# Mutational analysis of a minibinder against a RelE/ParE family toxin

The target is a bacterial type II toxin-antitoxin system toxin of the RelE/ParE family.

Target sequence: MHFKDSKAQLFWLSLGSKQGLYPGIARILMRKLRMLDAARQLYDLREPPGNKFKALHGDRRGQFSIRVNAQYRICFNWSEEGARNIEVLDYHH

Starting binder sequence: SYKKELKKLKKLEKEIQDPEYKKQVKKFIKKLFKVKDFSPEEKKGVINRMIGEIKKQLKREKKKKKKKKKNQ

Co-folded model of the target and the binder:
């Protein structure tokens, strides 16, 4: 997987063992990243429905996202090699 | 110690042709030197897994180059 977010990349390459990088969400974030890595096609990510899979607009047109929790989403581009430019973003209301 | 693995990572980074991926690997190396809570052994493991990811990228780049050359 190709990351834009170096913190997320470090968390992924540490196999999620550094929970302090993402306090309170490390377990669910790792689960969502594993889903992103395992997806064979973009629309596999519509399941489970809790992913809240959506295409992004405006400055992020051409990107997609899946939900981590009420506060965080994972944003990415999709390519023939899978997810690229992966970021873990705080979507605080 | 992870110095040997880091030297290999930096060498492989120079071979990357995808400019956006190359930039992301450079940023990753800088981030790795800023983290304080990682032991040398943990850094070594992270570097080795990053090496594996870069090798997959280089194989894809070589395959694309061969496919383009065959179609000419």
């Amino acid at each position: 997987m190709h990351f834009k977010d170096s913190k997320a990349q470090l968390f992924w390459l540490s196999l999620g063992s550094k929970q302090g990088l993402y306090p309170g969400i490390a377990r669910i974030l790792m689960r969502k990243l594993r889903m992103l890595d395992a997806a064979r096609q973009l629309y596999d990510l519509r399941e489970p429905p809790g992913n809240k899979f959506k295409a992004l607009h405006g400055d992020r047109r051409g990107q997609f996202s899946i939900r981590v929790n009420a506060q965080y989403r994972i944003c990415f581009n999709w390519s023939e090699e899978g997810a690229r430019n992966i970021e873990v973003l705080d979507y605080h209301h | 110690s992870y110095k040997k693995e880091l030297k290999k990572l930096k060498k492989l980074e120079k071979e990357i042709q995808d400019p956006e991926y190359k930039k992301q690997v450079k940023k990753f190396i800088k981030k790795l030197f800023k983290v304080k809570d990682f032991s040398p052994e943990e850094k070594k493991g992270v570097i080795n897994r990053m090496i594996g990811e870069i090798k997959k990228q280089l194989k894809r780049e070589k395959k694309k180059k061969k496919k383009k050359k065959k179609n000419q």

All structures and effects on binding described here are computed, not measured.

## 1. Position 49

With glutamate in place of the binder's Arg49, predicted recognition of the target is far poorer than in the starting design. Arg49, in helix 3, hydrogen-bonds to the backbone of target Leu13 and lies against Leu13 and Leu15. The variant cannot be placed reliably, plausibly because glutamate is shorter and cannot donate that bond.

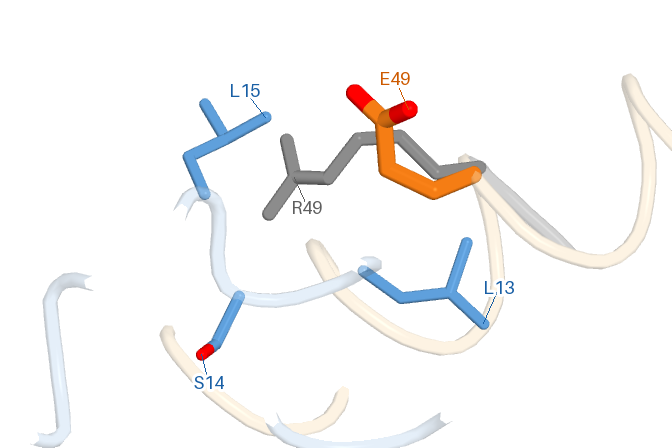
Glutamate (orange) in place of Arg49 (gray), overlaid on the earlier pose, with target Leu13, Ser14 and Leu15 (blue). Throughout, dashed lines are the polar contacts of just the one model drawn; the text goes by what most predictions agree on, which may be fewer bonds.

## 2. Positions 49 and 60

Our model suggests that tyrosine in place of Arg49, with lysine in place of Arg60, greatly hinders recognition. Arg60, further along helix 3, ordinarily hydrogen-bonds to target His2 and rests against Glu81. No dependable complex emerges, and the two mutations cannot be weighed separately.

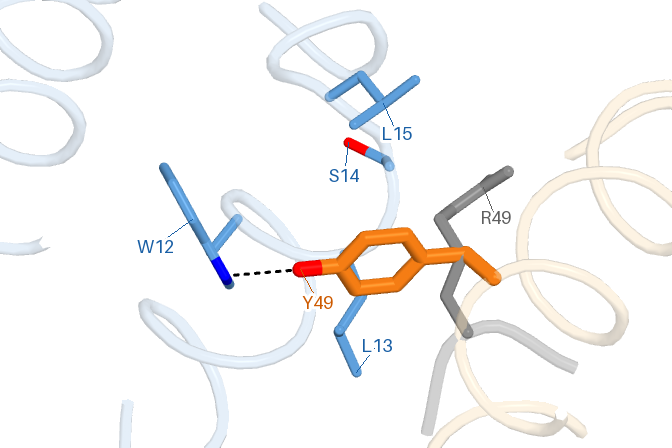
Tyrosine in place of Arg49, with target Trp12, Leu13, Ser14 and Leu15.

## 3. Positions 28 and 60

Scoring leucine in place of Phe28, with lysine in place of Arg60, suggests poorer binding. Leucine, in helix 2, still meets target Gln9, Leu10 and Leu13, though with a smaller surface. Lys60 stays against target Glu81 but loses the bond to His2, and binder Lys27 releases the backbone of target Lys4. Either mutation could be responsible.

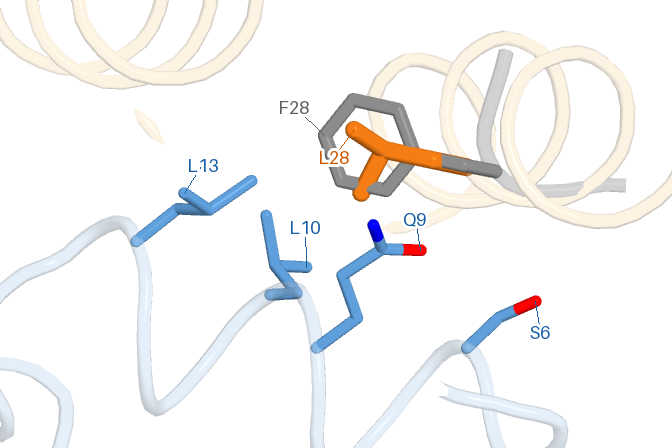
Leucine in place of Phe28, with target Ser6, Gln9, Leu10 and Leu13.

## 4. Positions 21 and 49

With aspartate in place of Tyr21 and glutamate in place of Arg49, predicted recognition is much poorer than in the starting design. The helix 2 ring that lies against target His2 is removed, and no reliable arrangement is found. Glu49 alone has a similar effect, so little can be learned about Asp21.

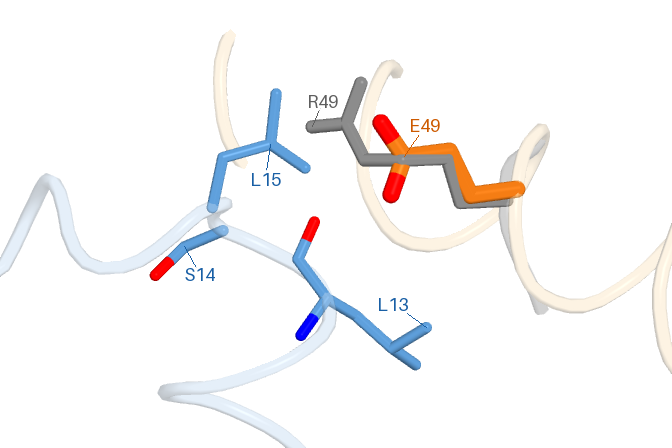
Glutamate in place of Arg49, overlaid on the earlier pose, with target Leu13, Ser14 and Leu15.

## 5. Positions 21 and 27

The model suggests that leucine in place of Tyr21, with tyrosine in place of Lys27, severely hinders recognition. These helix 2 mutations remove the ring beside target His2 and the amine bonded to the backbone of target Lys4. Either loss may matter, but the variant's placement is too uncertain to tell.

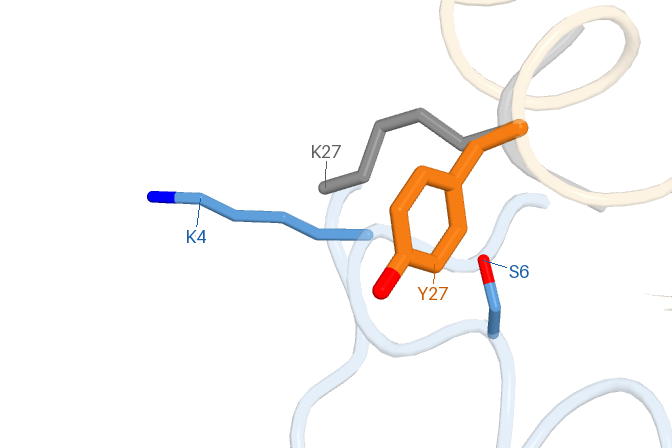
Tyrosine in place of Lys27, overlaid on the earlier pose, with target Lys4 and Ser6.

## 6. Position 46

Scoring isoleucine in place of Val46 suggests better binding. Both side chains, in helix 3, sit against target Leu10, Leu13 and Ser14, and isoleucine's extra carbon probably fills this largely nonpolar patch more completely. Binder Glu20 also gains a hydrogen bond to target Asn85. This variant becomes the best design so far.

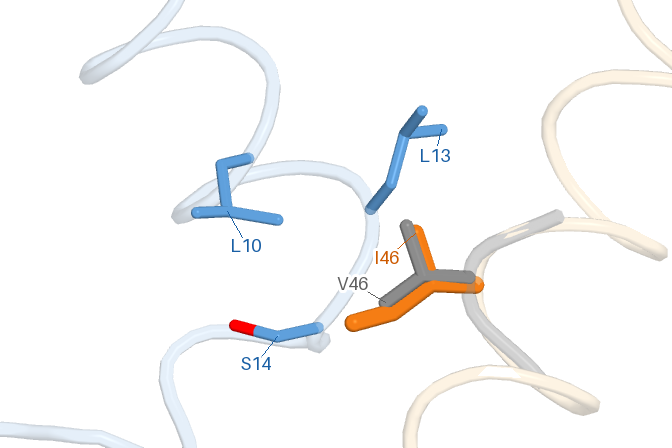
Isoleucine in place of Val46, with target Leu10, Leu13 and Ser14.

## 7. Positions 24 and 42

With proline in place of Gln24 and glutamine in place of Glu42, predicted recognition falls far below that of the best design so far. Gln24 lies against target Phe3 and Lys4 and bonds to Asn85, whereas proline only grazes His2, Phe3 and Gln9 and may distort helix 2. Neutral Gln42, in helix 3, gives up the salt bridge to target Lys18. Binder Glu20, Lys27 and Val35 also lose contacts, suggesting a wider disturbance.

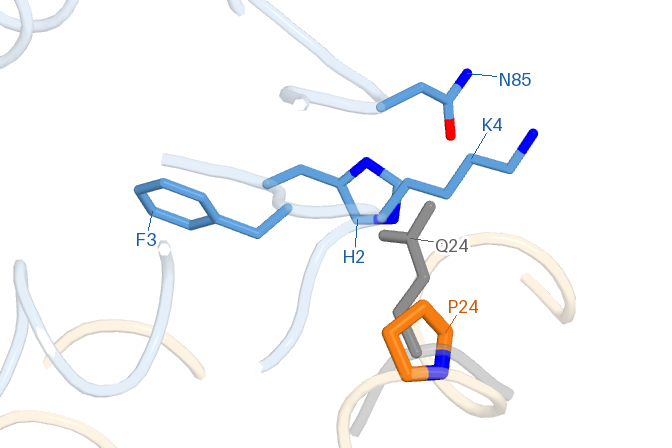
Proline in place of Gln24, with target His2, Phe3, Lys4 and Asn85.

## 8. Position 49

Our model suggests that valine in place of Arg49 strongly hinders recognition. Valine still touches target Leu13, but neither bonds to its backbone nor reaches Leu15. Target Leu10 meanwhile exchanges binder Val35 for Lys31. Nonpolar contact with Leu13 thus seems insufficient without arginine's reach and hydrogen-bond donors.

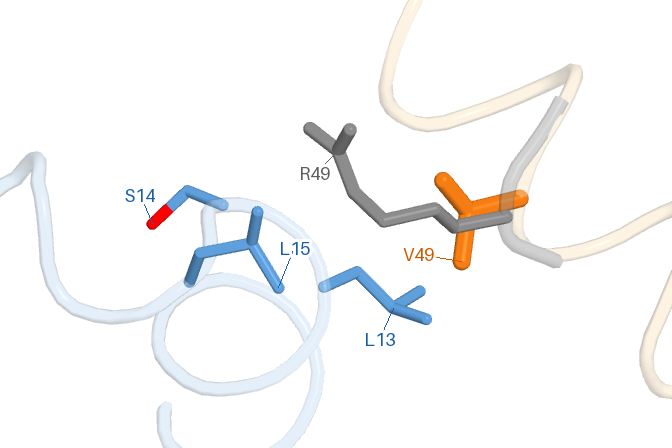
Valine in place of Arg49, with target Leu13, Ser14 and Leu15.

## 9. Positions 20 and 46

Scoring arginine in place of Glu20, with valine in place of Ile46, suggests much poorer binding. Glu20, in helix 2, pairs with target Arg84 and bonds to Asn85, while arginine finds no lasting partner and may be repelled by Arg84. Valine keeps the same neighbours but undoes the mutation of trial 6, so both probably contribute.

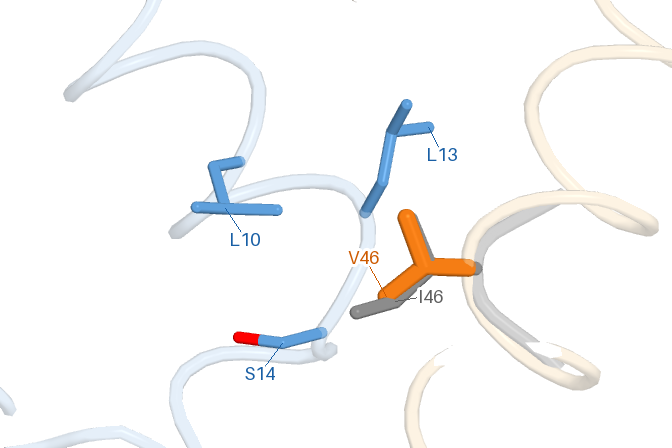
Valine in place of Ile46, with target Leu10, Leu13 and Ser14.

## 10. Positions 16 and 63

With serine in place of Ile16 and arginine in place of Lys63, predicted recognition improves over the best design so far. Loop position 16 makes no persistent target contact before or after. Unlike the lysine, Arg63 in helix 3 lies against target Glu81 and forms a salt bridge, making it the likelier cause, though it is not tested alone.

Elsewhere, binder Leu32 reaches target Leu10, Gln57 bonds to target Arg84, and Arg60 approaches that same positive residue. Binder Asp18 loses its bridge to Arg84, and Glu20 and Gln24 release target Asn85. Both mutations are carried forward.

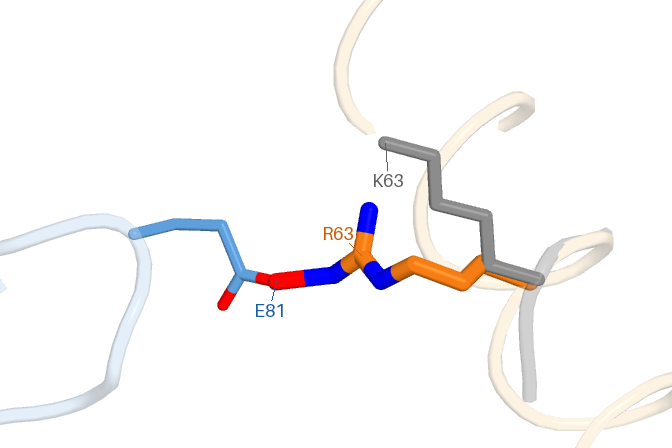
Arginine in place of Lys63, with target Glu81 and the old binder overlaid on the new pose.

## 11. Positions 28 and 38

The model suggests that tyrosine in place of both Phe28 and Phe38 greatly hinders recognition. Phe28 covers target Gln9, Leu10 and Leu13, and loop residue Phe38 covers Leu10, Ser14 and Lys18. No trustworthy complex results, perhaps because an added hydroxyl is hard to bury at one or both sites.

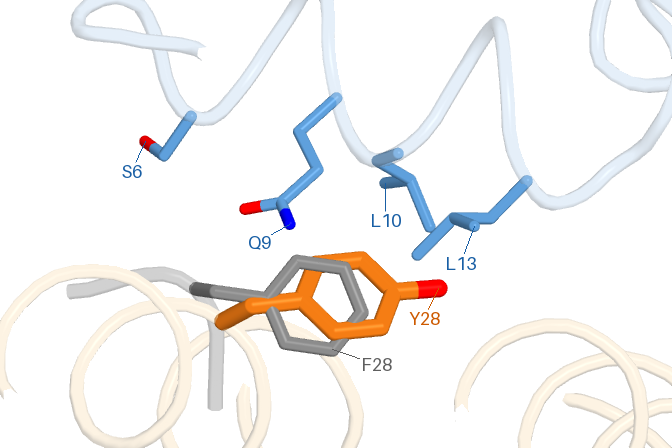
Tyrosine in place of Phe28, with target Ser6, Gln9, Leu10 and Leu13.

## 12. Positions 42 and 53

Scoring methionine in place of Glu42, with arginine in place of Glu53, suggests far poorer binding. Helix 3 loses the acid paired with target Lys18 and the one bonded to the backbone of target Met1. Neither replacement offers similar chemistry, which may explain why the binder cannot be positioned with confidence.

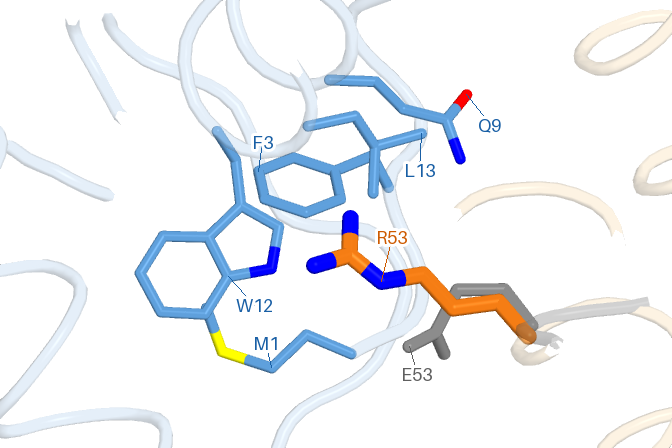
Arginine in place of Glu53, overlaid on the earlier pose, with target Met1, Phe3, Gln9, Trp12 and Leu13.

## 13. Positions 21 and 46

With glutamine in place of both Tyr21 and Ile46, predicted recognition is far poorer than in the best design so far. The ring against target His2 disappears, and a polar amide takes the position facing target Leu10 and Leu13. Either could account for the lack of a reliable complex.

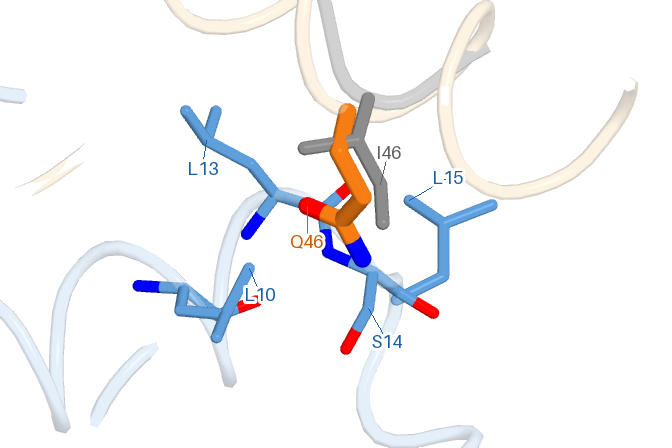
Glutamine in place of Ile46, overlaid on the earlier pose, with target Leu10, Leu13, Ser14 and Leu15.

## 14. Position 44

Our model suggests that alanine in place of Lys44 leaves recognition essentially unaffected. Neither side chain engages the target steadily from this helix 3 position, which fits the outcome. Lys44 is retained.

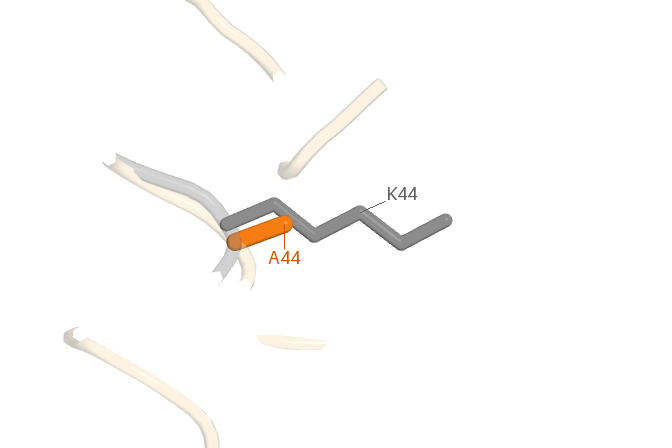
Alanine in place of Lys44, with no target residue near enough to draw.

## 15. Positions 42 and 49

Scoring alanine in place of Glu42, with tyrosine in place of Arg49, suggests much poorer binding. The binder docks differently: Ala42 merely brushes target Trp12 and Asp37, while Tyr49 lies against target Leu10, Leu13 and Ser14. This packing apparently cannot replace the lost Lys18 salt bridge and Leu13 backbone bond.

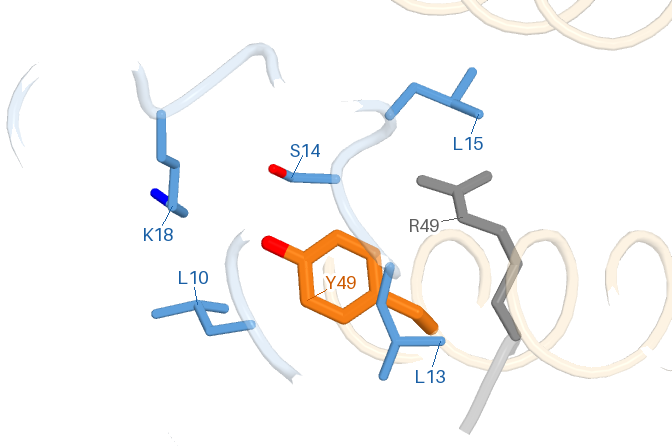
Tyrosine in place of Arg49, with target Leu10, Leu13, Ser14, Leu15 and Lys18.

## 16. Positions 38 and 50

With isoleucine in place of Phe38 and alanine in place of Met50, predicted recognition improves over the best design so far. Ile38 keeps target Leu10 and Lys18 but leaves Ser14. Met50, in helix 3, lies against target Gln9 and Leu13, whereas alanine scarcely reaches Leu13. Binder Val35 gains target Leu21, while Leu32 leaves target Leu10 and Arg63 keeps only its salt bridge to target Glu81. These contacts do not readily explain the gain, and neither mutation is tested alone. Both are kept.

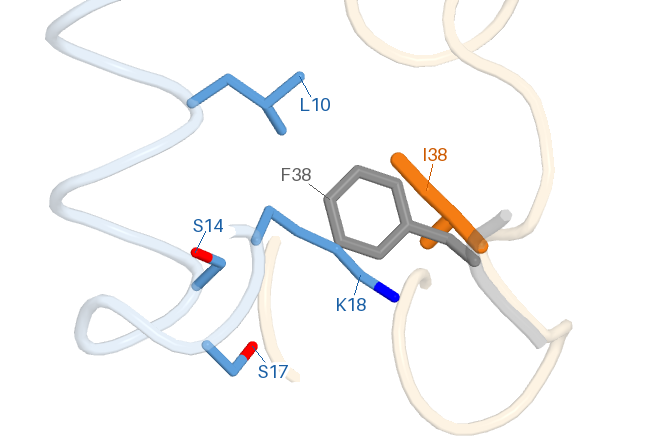
Isoleucine in place of Phe38, with target Leu10, Ser14, Ser17 and Lys18.

## The final design and what the target favors

The trial 16 variant is the best overall, carrying Ser16, Ile38, Ile46, Ala50 and Arg63. Its interface is modelled with confidence, and its predicted binding is far better than that of the starting design.

Final binder sequence: SYKKELKKLKKLEKESQDPEYKKQVKKFIKKLFKVKDISPEEKKGIINRAIGEIKKQLKREKRKKKKKKKNQ

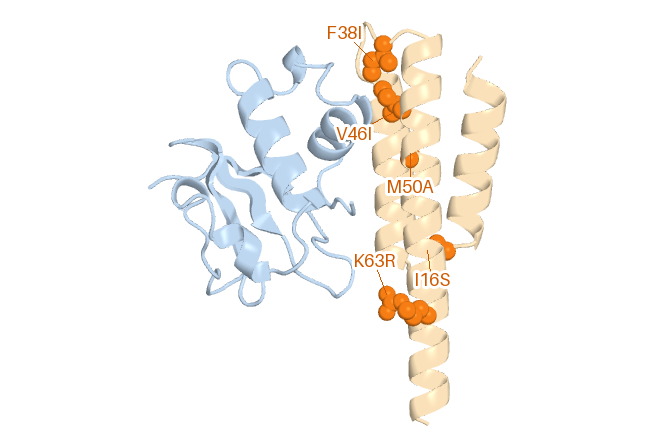
The final complex, with the target pale blue, the binder pale orange and side chains that differ from the start as orange spheres.

The predictions favor nonpolar side chains around target Leu10 and Leu13, supplied by binder Phe28, Val35, Ile38 and Ile46. Isoleucine at 46 is the only improvement isolated by a single mutation. Bulk is not needed everywhere, since the smaller Ile38 and Ala50 do well together. Arg49 has the strongest support, because every replacement tried fares far worse, apparently for want of a long side chain that bonds to the backbone of target Leu13.

Around this core, evidence from paired mutations favors an acid at binder position 42 for target Lys18, arginines at 60 and 63 near target Glu81, and Tyr21 against target His2. The same evidence, which cannot separate the partners in each pair, argues against proline at 24, positive charge at 20 or 53, glutamine at 46, and tyrosine at 28 and 38 together.